The target is a MerR family transcriptional regulator from Chitinophagaceae.

Target sequence: MENLIAASIFCSQHNIEVSFIHSLQDYGLIETTTTDQGVFVQADQLQELERLMRLHYDLHINLEGVDAVTQLLKRMEKLQEEMMYLKNRLRLYEGAVG

Starting antibody Fv, numbered sequentially along each chain: VH: EVQLVESGGGLVQPGGSLRLSCAASGFTIGFFSIHWVRQAPGKGLEWVGWIDAVGGRTDYADSVKGRFTISADTSKNTAYLQMNSLRAEDTAVYYCARLGGRRGYWGQGTLVTVSS VL: DIQMTQSPSSLSASVGDRVTITCRASQDIDDYLAWYQQKPGKAPKLLIYSADNLQSGVPSRFSGSGSGTDFTLTISSLQPEDFATYYCQQAFGSRTTFGQGTKVEIK

Modelled complex:
């Protein structure tokens, strides 16, 4: 089931401009769905959208910078996952030896 | 659709002043940085400067620092390049652009000719 | 400022040739490099961002590679519409800079 949230409602709740959502979509940072009833975002994007909002509105980072931070955070997460995978494989190997 | 349209170019005498406009549509300039880049006839691209409306910062190439000023009016979604103390070597097509990241949008350019 | 040096400054090639253009940065810029195409009388057009990512709508014959200080733009099979000047641009520093350009002429 698609769980869509109106961009206007999200923006009203956070006291931000809808143009922010449009700019994120234009830059490729979020995906939106446009209908005859308005612009919507998927509910599973809300946590990411709130992070982007905090970076821009709280830390005063323009959207180019928000994208750079987002890509760095994604790379860090992937490296952390790879480290955990390797640690788990090493433990299995050590267990098999010992 | 993202568009940038420059205007205000023309013929000006050395020592004169000119103000260029960069009208943006399809995006809000207040969320991005806007750059000015110029190209002298038959020459390559030269970065002139930029404005980050979010952080309120500007920076300029050394060749224009002290003579050129970049500003923005977010209510009009427009950036400006104020050029003072113009010299013959400032003759160029002037572009405004949203550079960096995954997108590069350029206007069509406006010609500035500095000649007696 | 970060200096960007392109090579060659011009070249001539036939339709169907593989063309390579190189760009060297005066310091490590990671993958913060873009390639632009500019045809006479037109604004530059973005081809490649972040060193090796093809911009939407750009033909797949264009590709980019490199990181750090050495970067390459490749056109795998040159077409008549590829006659243009190509520029690299570093987006690593706050003060972006361009290479001097490479003019590609079709024989």
């Amino acid at each position: 089931m698609e769980n869509l949230i109106a961009a206007s409602i999200f923006c009203s709740q956070h006291n931000i401009e809808v143009s922010f959502i449009h700019s994120l979509q234009d830059y490729g940072l979020i995906e939106t769905t446009t209908t005859d009833q308005g612009v919507f975002v998927q509910a599973d994007q809300l946590q990411e959208l709130e992070r982007l909002m905090r970076l821009h509105y709280d830390l005063h980072i323009n959207l180019e910078g928000v994208d750079a931070v987002t890509q760095l955070l994604k790379r860090m997460e992937k490296l952390q996952e790879e480290m955990m995978y390797l640690k788990n494989r090493l433990r299995l190997y050590e267990g098999a030896v010992g | 659709e993202v568009q940038l349209v420059e205007s205000g170019g023309g013929l000006v005498q050395p020592g004169g002043s000119l103000r260029l406009s960069c009208a943006a549509s399809g995006f809000t300039i207040g969320f991005f940085s806007i750059h000015w880049v110029r190209q002298a006839p038959g020459k390559g691209l030269e970065w002139v400067g930029w404005i980050d409306a979010v952080g309120g910062r500007t920076d300029y190439a050394d060749s224009v620092k002290g003579r050129f000023t970049i500003s923005a009016d977010t209510s009009k979604n427009t950036a400006y390049l104020q050029m003072n103390s113009l010299r013959a070597e400032d003759t160029a097509v002037y572009y405004c652009a949203r550079l960096g990241g995954r997108r590069g949008y350029w206007g069509q350019g406006t010609l500035v000719t500095v000649s007696s | 400022d970060i200096q960007m040096t392109q090579s060659p400054s011009s070249l001539s090639a036939s339709v169907g040739d593989r063309v390579t253009i190189t760009c060297r940065a005066s310091q490590d810029i990671d993958d913060y490099l873009a390639w632009y195409q500019q045809k006479p009388g037109k604004a530059p057009k973005l081809l490649i961002y972040s060193a090796d990512n093809l911009q939407s709508g750009v033909p797949s014959r264009f590709s980019g590679s490199g990181s750090g200080t050495d970067f390459t733009l490749t056109i795998s099979s040159l077409q008549p519409e590829d006659f243009a000047t190509y520029y690299c641009q570093q987006a690593f520093g706050s003060r972006t800079t361009f290479g001097q350009g490479t003019k590609v002429e079709i024989k």

Every structure here, and every gain, loss or tie in binding, was computed rather than measured.

## Mutant 1: VH V54I

VH V54, in CDR-H2, lay against the target's H56, H60 and N62. With V54I, the binder was predicted to bind more avidly, and this became the working design. Isoleucine kept H60 and N62 but left H56, while VH R102 traded its salt bridge with target D67 for one with E31. These contacts did not clearly explain the gain.

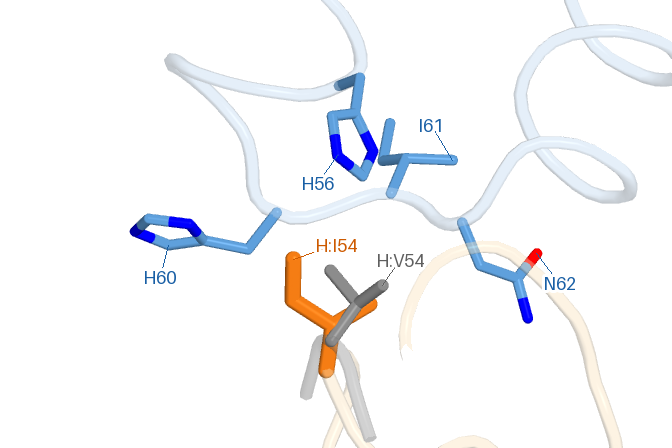
VH V54I beside target H56, H60, I61 and N62, with the old side chain gray, the new one orange and the target's residues blue. In every panel, a dashed line is a polar contact in that particular model; some don't hold up in repeat predictions, and the text doesn't count them.

## Mutant 2: VH F31H

VH F31, in CDR-H1, nestled among target S19, F20, S23, H56 and L63, with a backbone hydrogen bond to L63. The F31H mutant's modelled hold was firmer, and the edit was kept. Histidine preserved those contacts and added a hydrogen bond to S23, while VH T28 gained one to target S19. A small polar ring probably suited a site that mixes hydroxyls with nonpolar side chains.

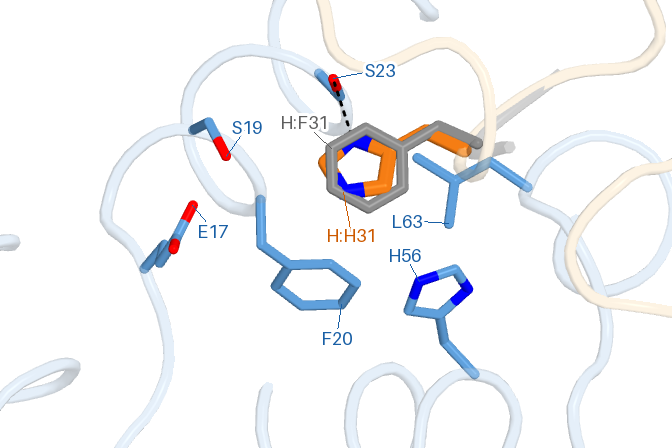
VH F31H with target E17, S19, F20, S23, H56 and L63.

## Mutant 3: VH H31Y

The next edit, H31Y, replaced that histidine and its link to target S23. The mutant was expected to bind worse and was dropped. Tyrosine packed against the same residues but hydrogen-bonded to S19 instead, and VH T28 lost its own bond there. The longer side chain seemingly put its polar group in a less useful place.

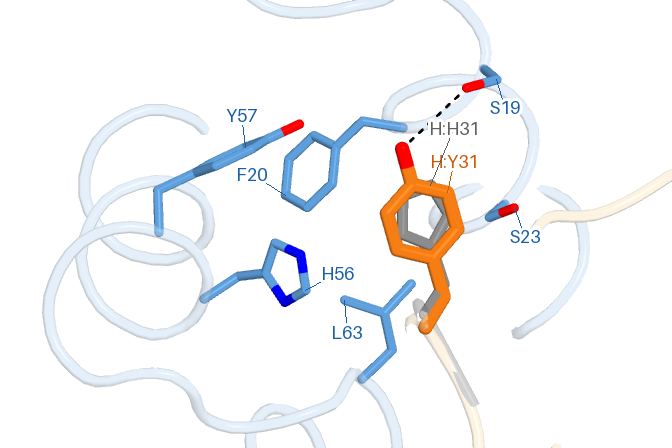
VH H31Y with target S19, F20, S23, H56, Y57 and L63.

## Mutant 4: VH I54L

In the working design, VH I54 rested on target H56, H60 and N62. By the model's reckoning, I54L made an equally good binder, so isoleucine stayed. Leucine kept H56 and H60 and exchanged N62 for I61, suggesting that this patch tolerated different side-chain branching.

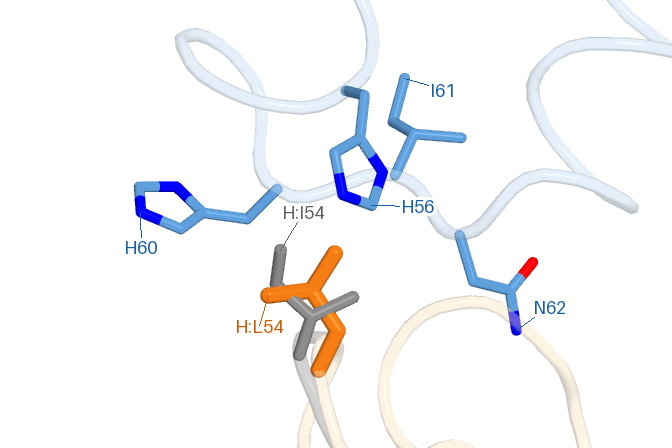
VH I54L with target H56, H60, I61 and N62.

## Mutant 5: VH G30S, F32R and R98L, with VL D30L

VH G30 grazed target H56 and N62, VH F32 packed against S23, Y27, L63 and E64, and VH R98 formed a salt bridge with D26. VL D30 had no lasting contact. With all four edits, predicted binding was far weaker, and none was kept.

VH R32 took over the D26 bridge as VH L98 lost contact, but of the phenylalanine's packing partners it kept only Y27. VH S30 changed little, and VL L30 met target R75. Lost aromatic packing was a plausible cause, though no edit was isolated.

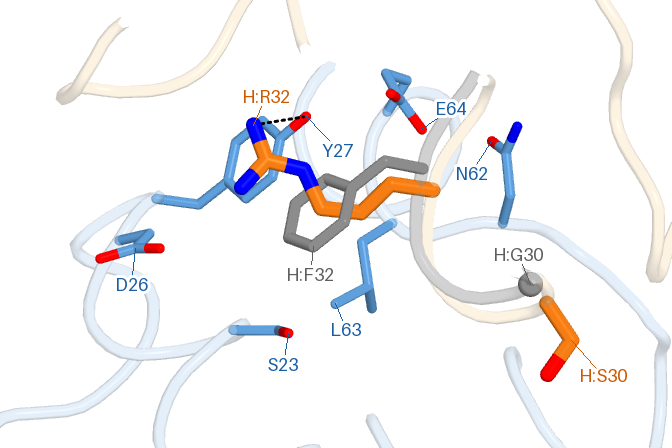
VH F32R and G30S with target S23, D26, Y27, N62, L63 and E64.

## Mutant 6: VH R98K

R98K altered only the CDR-H3 arginine paired with target D26. Judged against the working design, its computed hold was looser, so arginine remained. Lysine made no salt bridge and merely brushed target Y27. Positive charge alone was apparently insufficient: arginine's longer reach and broad guanidinium group may have been needed to meet the aspartate.

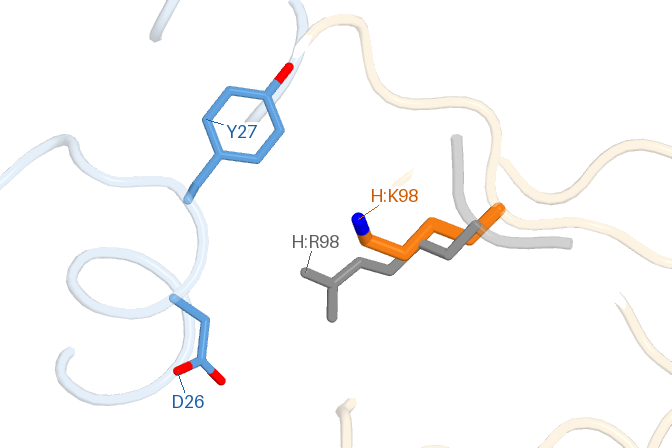
VH R98K with target D26 and Y27.

## Mutant 7: VH T28S, G30I, A53V and G101R

VH T28 hydrogen-bonded to target S19, VH G30 skimmed H56 and N62, VH G101 skimmed Y27, and VH A53 had no steady partner. The mutant was expected to bind about equally well and was not adopted.

VH R101 formed a salt bridge with target D67 and hydrogen bonds with Q71 and, through the backbone, Y27. However, VH S28 lost the S19 bond, VH H31 swapped its S23 bond for bonds to S19 and H56, and VH R102 lost its bridge to E31. Gains and losses may have cancelled.

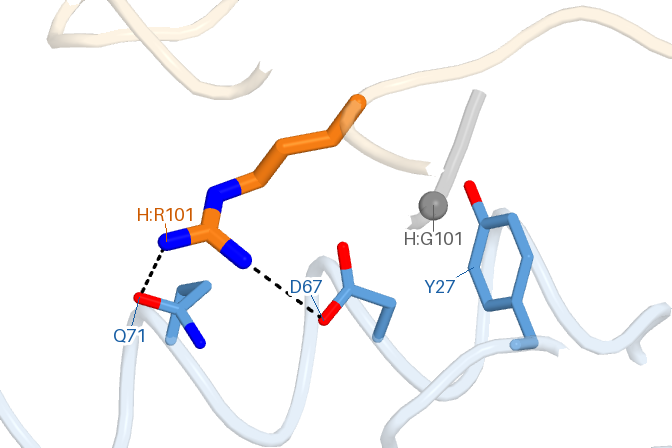
VH G101R with target Y27, D67 and Q71, the old binder laid onto the new pose.

## Mutant 8: VH F32S

F32S replaced the VH ring lying against target S23, Y27, L63 and E64. By the model's reckoning, this was a far weaker binder, and it was discarded. Serine only grazed Y27, N62 and E64, and VH R102 lost its bonds to target Y27 and E31. Together with mutant 5, this suggested that the site needed a large nonpolar surface, which neither serine nor arginine supplied.

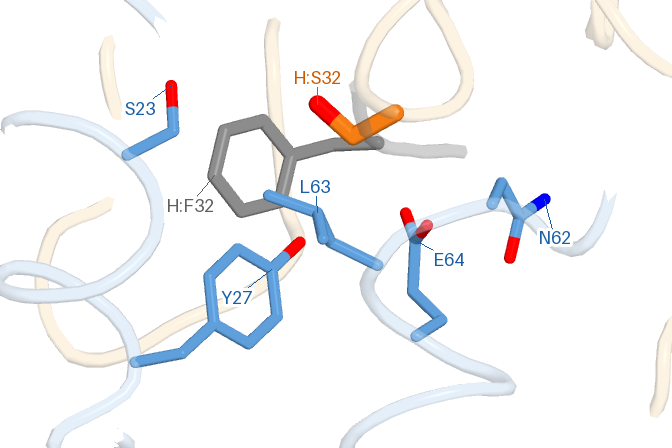
VH F32S with target S23, Y27, N62, L63 and E64.

## Mutant 9: VH T28D, A53V and G101R, with VL G93S

VH T28 was still bonded to target S19 and VH G101 lightly touched Y27, while VH A53 and VL G93 made no steady contact. With these edits, the binder was predicted to bind more avidly, and all four entered the working design.

VH R101 again reached target Y27, D67 and Q71. This time VH R102 also bridged to D67, and the VH S33 side chain bonded to E64. VH D28 only brushed S19 and S23, and VH V53 and VL S93 stayed out of contact. Surrounding D67 with positive charge may have helped, but mutant 7 also carried G101R and A53V without a gain, so no single edit earned the credit.

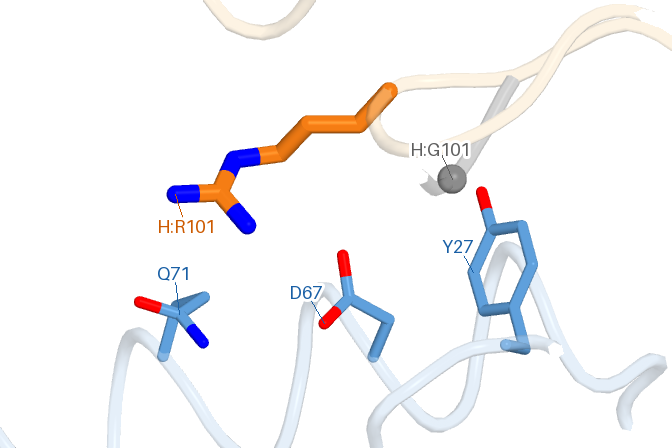
VH G101R with target Y27, D67 and Q71, the old binder superimposed on the new pose.

## Mutant 10: VH G30N, D52Y, R101S and R102F

VH G30 grazed target H56, VH D52 hydrogen-bonded to N62, and VH R101 and R102 both engaged Y27 and D67. The mutant's modelled hold was far looser, and the working design stood.

VH Y52 found backbone hydrogen bonds at target H60 and N62, and VH N30 remained marginal. VH S101 scarcely reached the target, and VH F102 kept only Y27. Leaving D67 without a charged partner was the likeliest cost, though the edits were not separated.

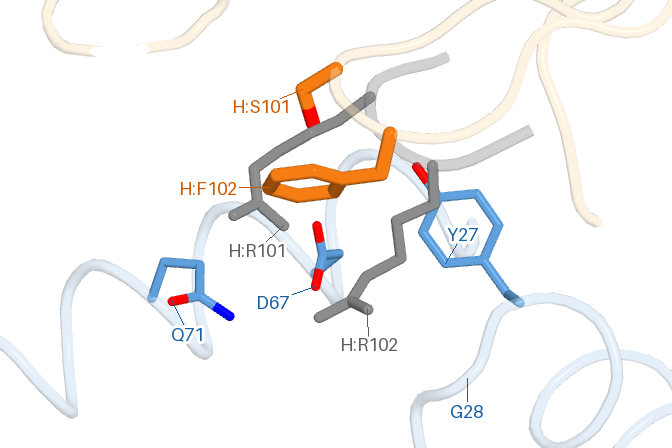
VH R102F and R101S with target Y27, G28, D67 and Q71.

## Mutant 11: VH G56D

VH G56, in CDR-H2, had no regular contact with the target. With G56D, the binder was expected to bind about as well, and glycine was retained. Aspartate found no partner either, although VH S33 gained a hydrogen bond to target N62. The new charge was probably too far from the target to matter.

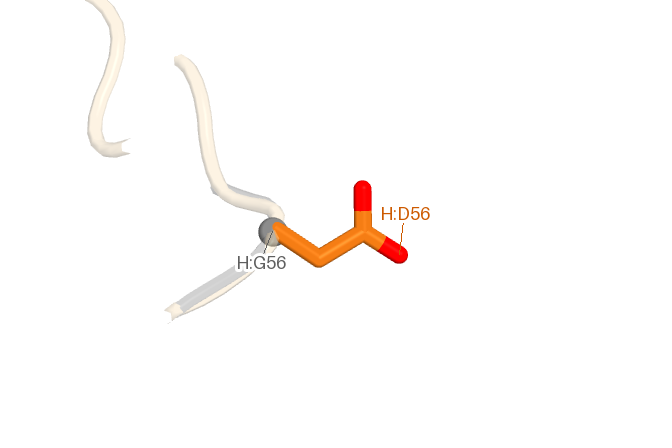
VH G56D, with no target residue close enough to be drawn.

## Mutant 12: VH G30L, G55A, R103Y and Y105W

VH G30 and G55 lightly touched target H56 and H60, respectively. VH R103 lay against target Y27 and hydrogen-bonded to the backbone of D26, and VH Y105 also bonded to D26. By the model's reckoning, the mutant was a much weaker binder, and it was set aside.

VH L30 and A55 stayed peripheral, VH Y103 kept only the Y27 packing, and VH W105 lost contact. Bonds from VH H31 to target S23 and VH S33 to E64 also disappeared. Stripping hydrogen bonds from D26 plausibly contributed, but the blame could not be assigned to one edit.

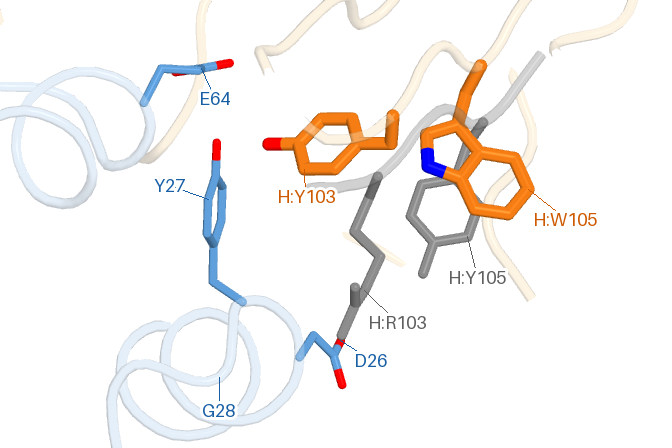
VH R103Y and Y105W with target D26, Y27, G28 and E64.

## Mutant 13: VH I54V

VH I54 now packed against target H56, H60, I61 and N62, and I54V restored the starting residue. Binding was predicted to be much as before, so isoleucine stayed. Valine touched the same residues. The advantage seen in mutant 1 therefore did not recur, perhaps because it depended on the rest of the interface.

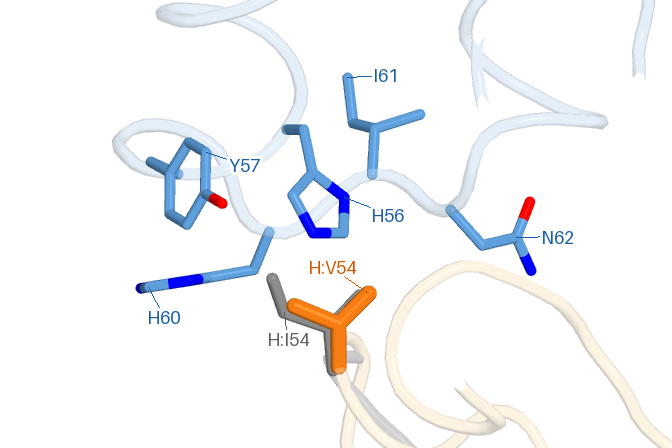
VH I54V with target H56, Y57, H60, I61 and N62.

## Mutant 14: VH D28Q, S33Y, D52E and G55N

VH D28 skimmed target S19 and S23, and VH G55 skimmed H60. VH S33 bonded to E64 through both backbone and side chain, and VH D52 bonded to N62. The mutant's computed hold was looser, and its edits were dropped.

VH Y33 packed against N62 and E64 but kept only the backbone bond, VH E52 lost the N62 bond, and VH Q28 and N55 made only glancing contact. VH I54 also came away from target H56 and N62. Longer side chains may together have disturbed a close polar fit.

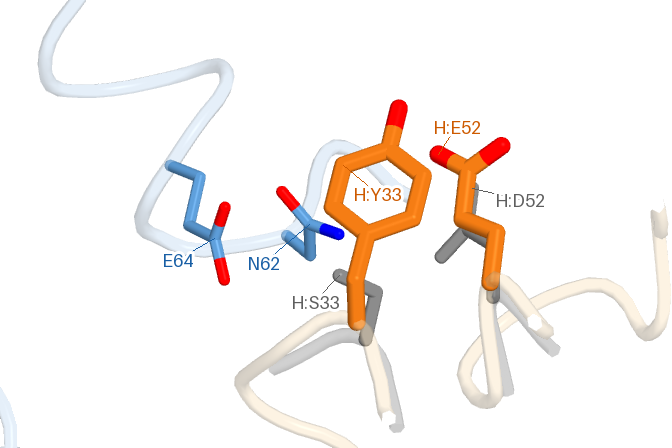
VH S33Y and D52E with target N62 and E64.

## Mutant 15: VH I54T

I54T put a hydroxyl into the VH side chain resting on target H56, H60, I61 and N62. The mutant was expected to bind about equally well, and the working design was unchanged. Threonine kept the same packing partners, suggesting that modest bulk sufficed here even when partly polar.

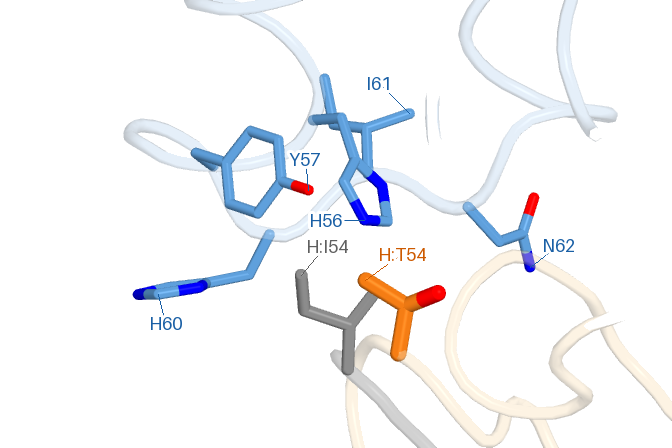
VH I54T with target H56, Y57, H60, I61 and N62.

## What the predictions favored

The best design was mutant 9, carrying VH T28D, F31H, A53V, V54I and G101R and VL G93S. It was predicted to bind far better than the starting design, with a confidently modelled interface.

Final sequence: VH: EVQLVESGGGLVQPGGSLRLSCAASGFDIGHFSIHWVRQAPGKGLEWVGWIDVIGGRTDYADSVKGRFTISADTSKNTAYLQMNSLRAEDTAVYYCARLGRRRGYWGQGTLVTVSS VL: DIQMTQSPSSLSASVGDRVTITCRASQDIDDYLAWYQQKPGKAPKLLIYSADNLQSGVPSRFSGSGSGTDFTLTISSLQPEDFATYYCQQAFSSRTTFGQGTKVEIK

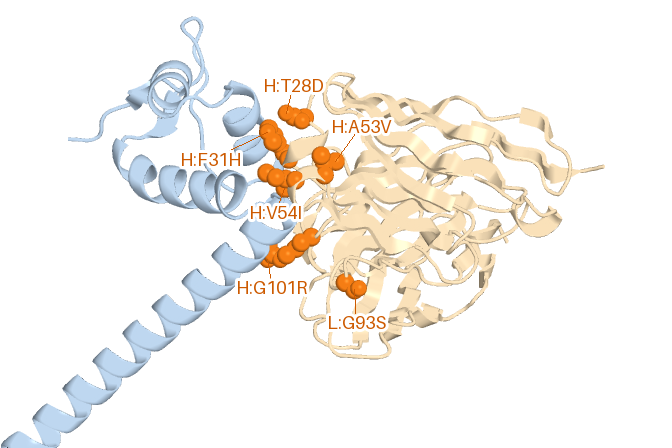
The whole final complex, with the target pale blue, the binder pale orange and the side chains that differ from the start as orange spheres.

Single edits gave the clearest lessons. The predictions favored histidine at VH 31, packing among the target's side chains while bonding to S23. They also favored phenylalanine at VH 32, against target Y27 and L63, and arginine at VH 98, paired with D26. VH 54 accepted isoleucine, leucine, valine or threonine, depending somewhat on context.

Grouped edits, less conclusively, favored arginines at VH 101 and 102 for target D67, hydrogen-bond donors at VH 103 and 105 for D26, and short polar residues at VH 33 and 52 for E64 and N62. VL contributed only a salt bridge from its D30 to target R75.

The changes to avoid, on these predictions, were a larger ring at VH 31, loss of the ring at VH 32, lysine at VH 98, and anything that deprived target D26 or D67 of its charged and hydrogen-bonding partners.